The target is an RsmE family RNA methyltransferase from Burkholderia.

Target sequence: MNEATTTAAVPRFFVDAALRADATLALPADVARHVQVLRLQPGDVLALFDGTGGQYRARLVEVDKRSALVQVDTFEPAEAEPPYRVTLAR

Starting nanobody, numbered sequentially along the chain: QVQLVESGGGLVQAGGSLRLSCAVSGRINDSSIIGWFRQAPGKEREFVAGIIWGSTPTYVADSAKGRFTISRDNAKNSVYLQMDSLKPEDTALYYCAALLSTSTMVMNGRDSYDYWGQGTQVTVSS

Predicted structure:
């Protein structure tokens, strides 16, 4: 059963791309390695931000050693940011 | 410069199968994306499937999920779209496109793609 997933306490990644709902993003190798270090699996939720305020909820679609695909879902307005920023996506 | 040449289109009955090929020439790196798009008469060009050139992840649009598979043959510098269980709604001009590497790439973003082929027609009859 799919659960309703929030972005609270999920890993957050900066992306150098214009984010929008329904985008499917290919993230570069250094991000894919971090996804694997964090032991994220396809279907897991993560947050993406582009530096313009707020964040997007996204799901990991696939990952291998050199790449990660994510599907962007919804925009979440700015709120108190957690203290960590774990990865830049290039 | 990158050039893309589609082939393999044709007329097929509903329920049938077809394999499209995209021959890629020119310089393309492992992080580049090859995507298939399609355009039916009177409709916008829409994303069908994409693959990262030097990698394994693929993505197939919801309208084709479970029926279409995208793959790559590095020896032939080619990308394929295997289309099974074809429906009349799949009738369209199919384009291969390349998005050259940046740090983050929008795979299903039609406007992000740098190079486009001429297209190959797929017609699915009832």
């Amino acid at each position: 059963m799919n659960e309703a997933t929030t972005t609270a306490a999920v890993p957050r990644f900066f992306v150098d791309a214009a984010l929008r709902a329904d985008a499917t993003l290919a993230l570069p190798a250094d991000v894919a390695r971090h996804v694997q270090v964090l032991r994220l699996q396809p279907g897991d939720v993560l947050a993406l931000f582009d530096g313009t305020g707020g964040q997007y909820r996204a799901r990991l679609v696939e990952v291998d050693k050199r790449s990660a695909l994510v599907q962007v879902d919804t925009f979440e307005p700015a709120e108190a940011e957690p203290p960590y920023r774990v990865t830049l996506a290039r | 410069q990158v050039q893309l040449v589609e082939s393999g289109g044709g007329l097929v009955q509903a329920g049938g199968s077809l394999r499209l090929s995209c021959a890629v020439s020119g310089r393309i790196n492992d992080s580049s994306i090859i995507g298939w798009f399609r355009q039916a008469p009177g409709k916008e060009r829409e994303f069908v499937a994409g693959i990262i050139w030097g990698s394994t992840p693929t993505y197939v649009a919801d309208s084709a999920k479970g029926r279409f598979t995208i793959s790559r043959d590095n020896a032939k510098n080619s990308v394929y779209l295997q289309m099974d269980s074809l429906k009349p709604e799949d009738t369209a001009l199919y384009y291969c496109a390349a998005l050259l590497s940046t740090s983050t790439m929008v795979m299903n973003g039609r406007d992000s793609y740098d190079y486009w082929g001429q297209g190959t027609q797929v017609t699915v009859s009832s």

All structures and binding outcomes here are computed predictions, with no measurements behind them.

Trial 1 combined M107Q and G109N in CDR3, and predicted binding was far weaker. Binder Met107 had made a backbone-to-backbone hydrogen bond with target Thr24 and rested against Thr24 and Leu69, while Gly109 only grazed target Arg20. The variant could not be placed reliably. Glutamine may be too polar for that patch, but neither substitution can be blamed alone.

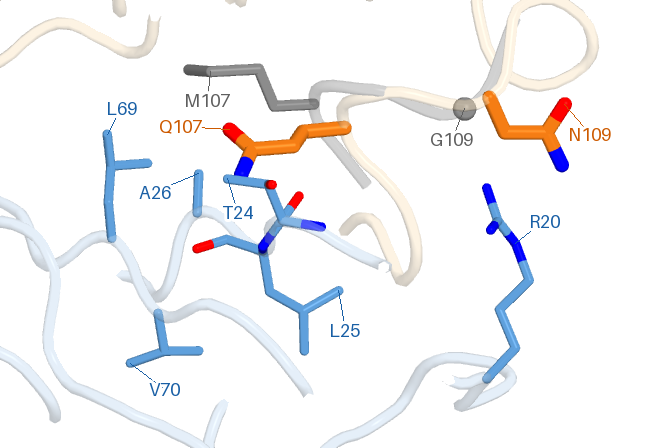
M107Q and G109N laid onto the earlier pose near target Arg20, Thr24 and Leu69, with old side chains gray, new ones orange and target residues blue. Here and below, any dashes link polar atoms that lie close in one sampled model; only those that persist from model to model count as bonds in the text.

Trial 2 made M107W alone and also ranked far lower than the current lead, still the starting design. No dependable binding arrangement emerged. Tryptophan is hydrophobic but bulky and rigid, which suggests that target Thr24 and Leu69 suit a slender, flexible side chain.

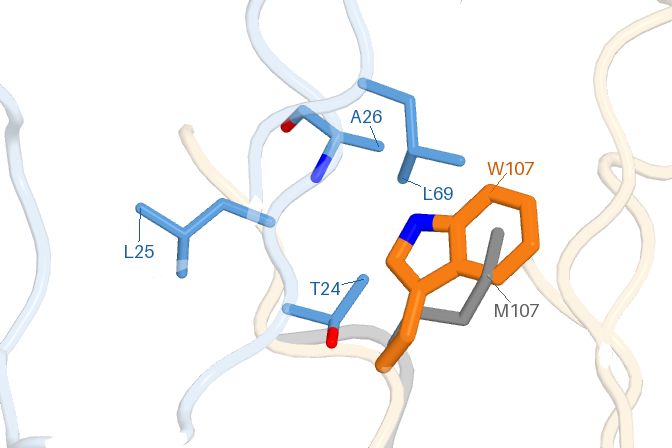
M107W beside target Thr24, Leu25 and Leu69.

Trial 3 paired P57R in CDR2 with T102S in CDR3, for a large predicted loss. Binder Pro57 had lain against target Glu62, Asp64 and Leu69, whereas Thr102 had no consistent partner. Arginine might seem a natural match for those acidic residues, yet the variant's placement was uncertain, leaving the cause unresolved.

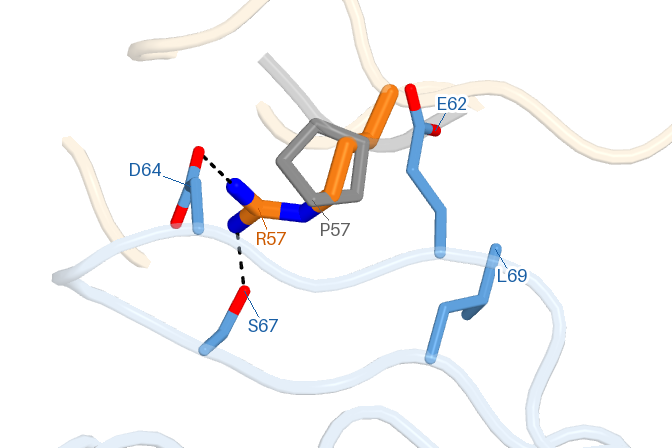
P57R near target Glu62, Asp64 and Leu69.

Trial 4 introduced Y59R in CDR2, leaving predicted binding essentially unchanged. Like the tyrosine, the arginine touched target Thr24 and hydrogen-bonded to Gln71, but it lost contact with Val61 and sat near the like charge of the target's own Arg59. A new contact between binder Pro57 and target Val63 may have compensated. The substitution was not kept.

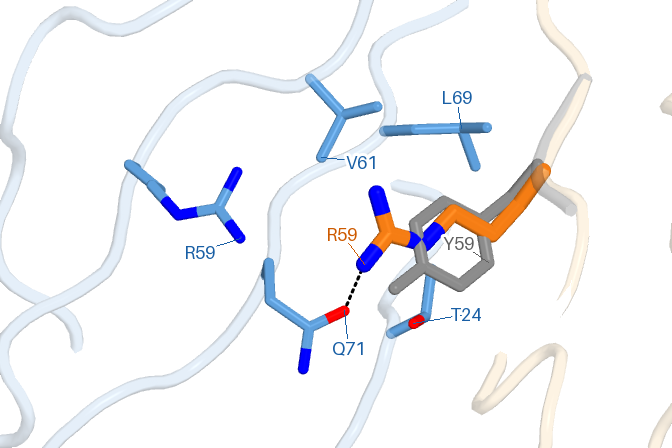
Binder Y59R with target Thr24, Arg59, Val61 and Gln71.

Trial 5, N108V in CDR3, gave a far poorer predicted binder. Binder Asn108 had hydrogen-bonded to the backbone of target Asp22 and Thr24 while nestling against Ala23 and Thr24. Valine's side chain cannot form such bonds, which may be why no reliable complex was found.

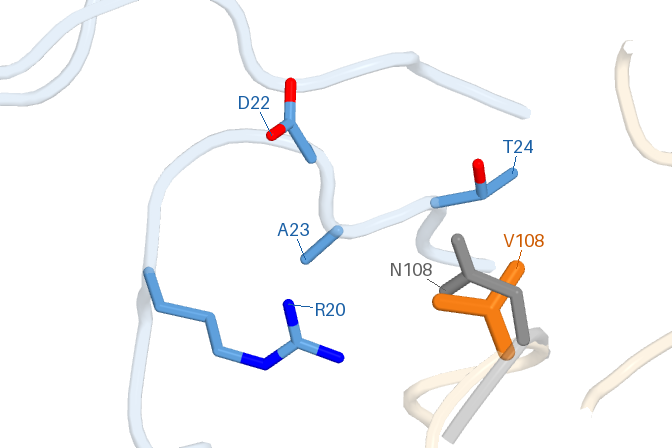
N108V beside target Asp22, Ala23 and Thr24.

Trial 6 joined G54D in CDR2 to N108L, and predicted binding was greatly reduced. The backbone of binder Gly54 had hydrogen-bonded to target Arg66; the variant had no trustworthy placement. Leucine, like valine, lacks asparagine's amide, so the same explanation is plausible, although the aspartate may have contributed.

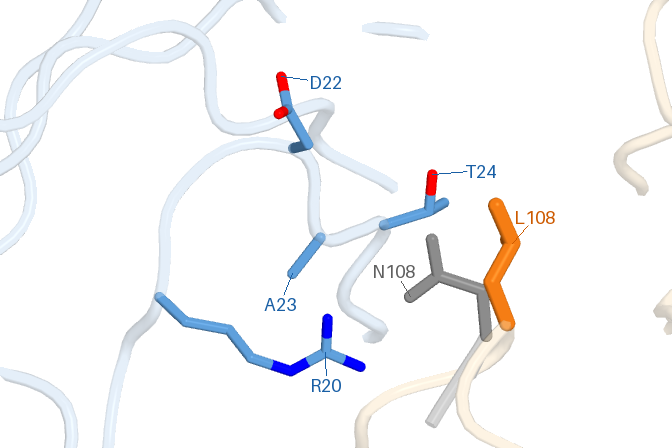
N108L near target Arg20, Asp22, Ala23 and Thr24.

Trial 7 made G54R, and predicted binding was stronger. The contacts do not explain this: binder Arg54 found no lasting partner, the backbone bond to target Arg66 disappeared, and binder Ser55 lost its hydrogen bond to target Asp64. This variant became the current lead.

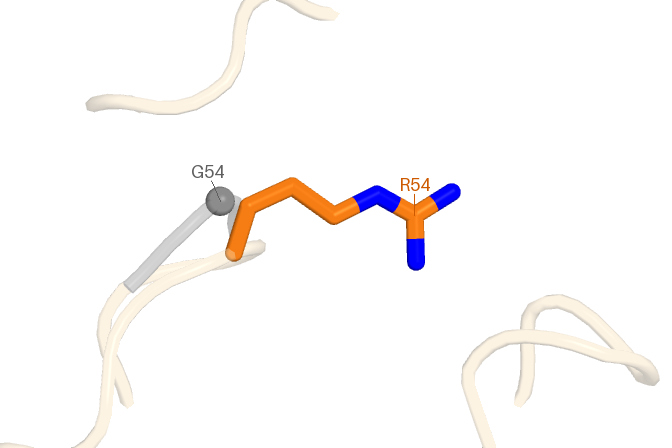
G54R, with no target residue close enough to be drawn.

Trial 8 combined V106L and M107W in CDR3 and ranked far lower. Binder Val106 had leaned on target Leu25, next to Met107's contacts with Thr24 and Leu69. The variant could not be positioned with confidence. Tryptophan was the likelier cause, having produced a similar loss alone.

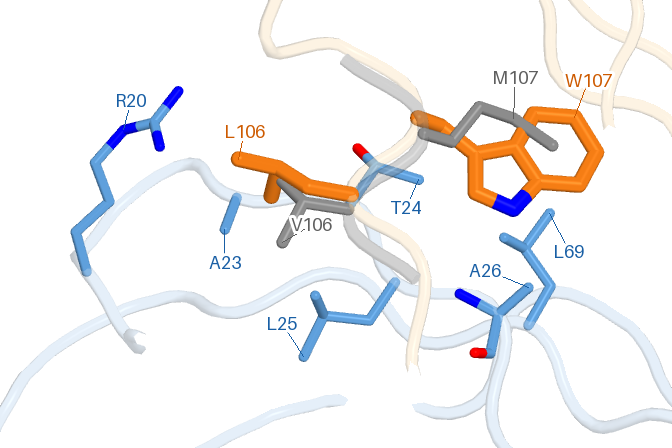
V106L and M107W near target Thr24, Leu25 and Leu69.

Trial 9 tried V106M, with about the same predicted binding. Methionine retained valine's contact with target Leu25 and reached Arg20 and Ala23 as well. Binder Arg54 and Ser55 also regained the hydrogen bonds to target Arg66 and Asp64. The broader contact brought no clear advantage, so Val106 stayed.

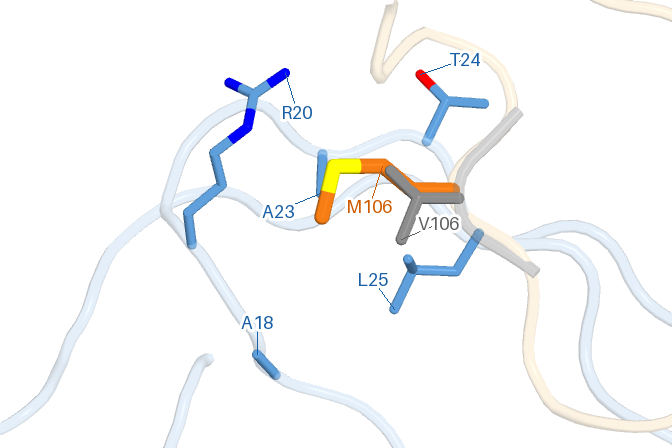
V106M beside target Arg20, Ala23 and Leu25.

Trial 10 made D30E in CDR1 together with Y59D, and predicted binding was weaker. Binder Glu30 preserved Asp30's salt bridge to target Arg66. Binder Asp59 still touched target Thr24 and now hydrogen-bonded to it, but lost the bond to Gln71. A short, negative side chain may cover this surface poorly, though D30E could share responsibility.

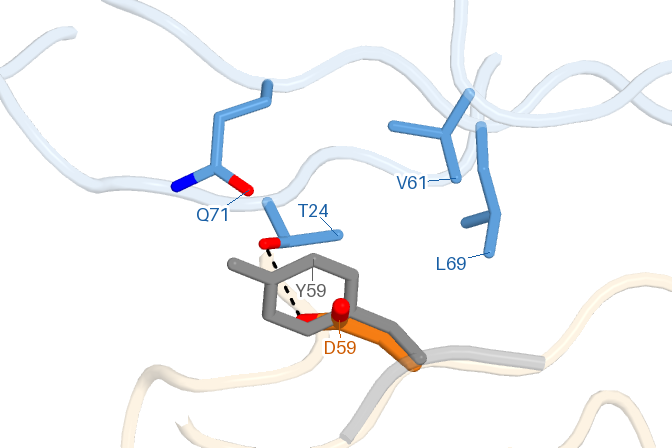
Y59D with target Thr24, Val61 and Gln71.

Trial 11 brought S103G and M105R into CDR3, for a predicted gain. Binder Arg105 kept methionine's backbone pairing and close contact with target Ala26, and added a hydrogen bond to the backbone of Leu27. Binder position 103 remained peripheral, brushing target Ala26 and Pro28 instead of Asp16 and Ala26, while Pro57 gained contact with target Ser67. The added bond is a plausible reason, but glycine could also have eased the loop's fit. Both substitutions joined the current lead.

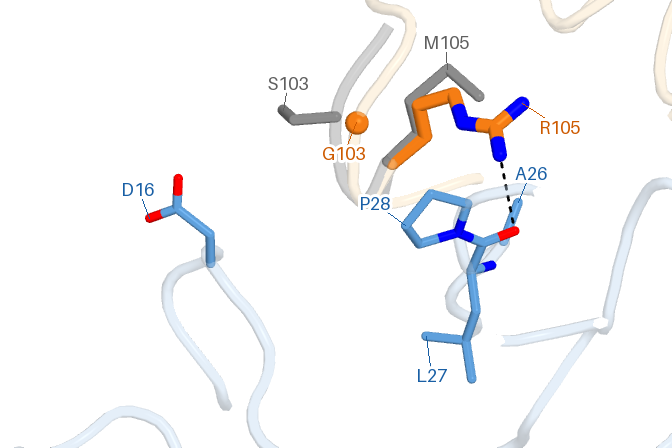
M105R and S103G near target Asp16, Ala26, Leu27 and Pro28.

Trial 12 combined the reversion R54G with P57F, and predicted binding improved. Binder Arg54 had only skimmed target Arg66, and glycine made no persistent contact. Phe57 lay across target Glu62, Val63, Asp64 and Ser67, gaining Val63 and giving up proline's contact with Leu69. Binder Ile52 and Tyr59 settled against target Ala26 and Gln71 respectively, while Ser55 and Thr56 lost hydrogen bonds to target Ser67 and Asp64. The broad aromatic face may have outweighed those losses, although its effect was not isolated. Both substitutions were carried forward.

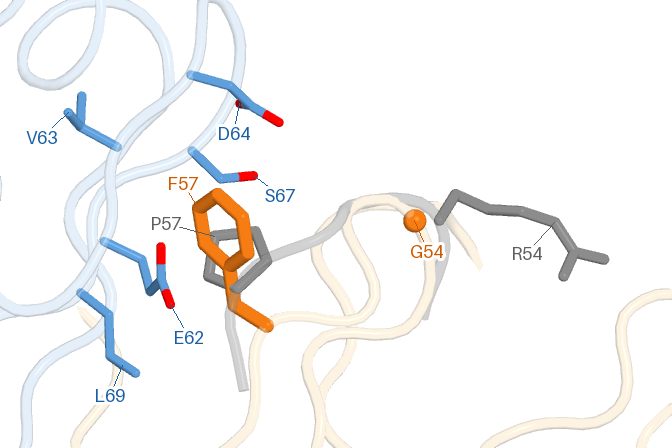
P57F and R54G with target Glu62, Val63, Asp64 and Ser67.

Trial 13, T102Q with R105V, produced a poorer predicted binder. Binder position 102 lost a faint contact with target Pro28. Val105 maintained the backbone pairing with target Ala26, but lost the packing there and the bond to Leu27. Elsewhere, contacts were both gained and lost. The result fits a useful role for arginine's long, polar side chain, without proving it.

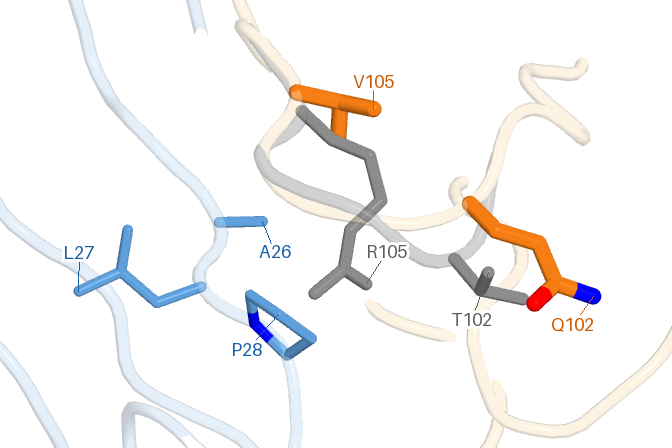
R105V and T102Q near target Ala26, Leu27 and Pro28.

Trial 14 made V106L alone and ranked about level with the current lead. Leucine kept the contact with target Leu25 and added Ala23, but was not adopted. This binder position appeared tolerant of different hydrophobic side chains, strengthening the case that tryptophan caused the loss in trial 8.

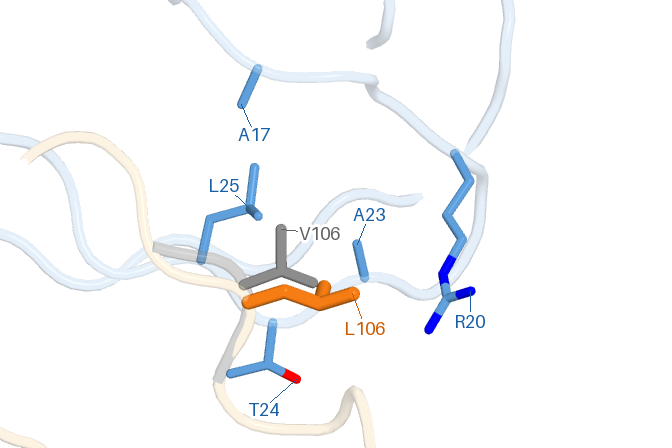
V106L beside target Ala23, Thr24 and Leu25.

Trial 15 paired F57P with R105Q, and predicted binding was reduced. Binder Pro57 regained target Leu69 but gave up Val63 and Ser67, and the hydrogen bonds from binder Ser55 and Thr56 returned. Gln105, like valine, retained only the backbone pairing with target Ala26. Either substitution could account for the loss, which the restored bonds evidently did not offset.

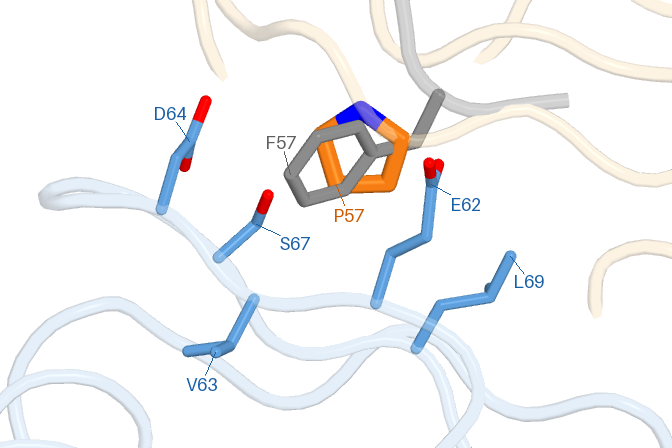
F57P near target Glu62, Val63, Asp64, Ser67 and Leu69.

Trial 16 introduced Y59F, and predicted binding was little changed. Binder Tyr59 had touched target Thr24, Val61, Leu69 and Gln71, with a hydrogen bond to Gln71; phenylalanine kept only the Thr24 contact. That bond therefore seemed dispensable, making its loss an unlikely sole explanation for trial 10. Tyrosine was retained.

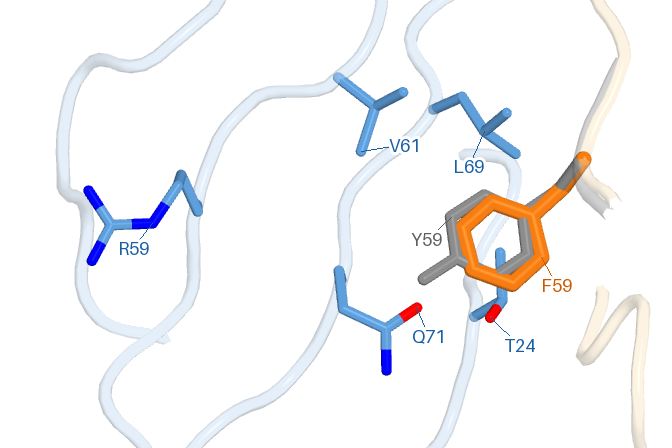
Y59F with target Thr24, Val61, Leu69 and Gln71.

The best design overall came from trial 12. It differed from the start by P57F, S103G and M105R, was a far better predicted binder, and had a confidently modelled interface.

Final sequence: QVQLVESGGGLVQAGGSLRLSCAVSGRINDSSIIGWFRQAPGKEREFVAGIIWGSTFTYVADSAKGRFTISRDNAKNSVYLQMDSLKPEDTALYYCAALLSTGTRVMNGRDSYDYWGQGTQVTVSS

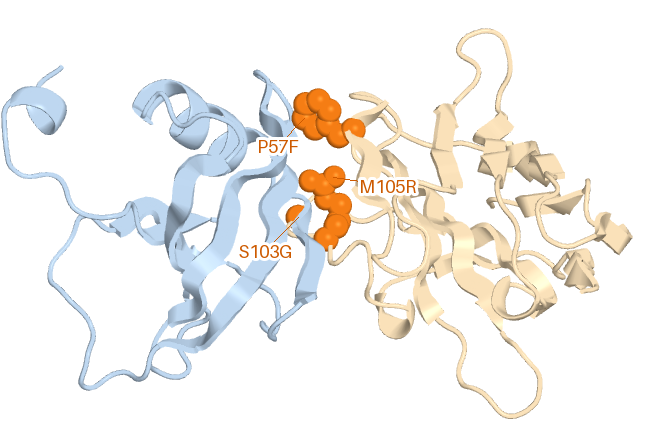
The whole final complex, with the target pale blue, the binder pale orange and side chains that differ from the start as orange spheres.

For this target, the predictions favored a CDR3 running along the strand from target Asp22 to Ala26, paired to its backbone through binder positions 105 and 107. They favored flexible, hydrophobic methionine at 107 and asparagine at 108, whose amide can bond to the target backbone. Arginine at 105, reaching target Leu27, and phenylalanine at CDR2 position 57, covering target Glu62 to Asp64, featured in the best design, though neither was tested alone. Binder Thr104 against target Val15, Ala17 and Leu25, and the Asp30 salt bridge to target Arg66, supported this interface.

Binder position 106 accepted valine, leucine or methionine, and position 59 accepted the large side chains of tyrosine, phenylalanine or arginine. The predictions argued most clearly against tryptophan at 107 and valine at 108. On the weaker evidence of paired substitutions, they also disfavored glutamine at 107, leucine at 108, arginine at 57, aspartate at 59, and valine or glutamine at 105.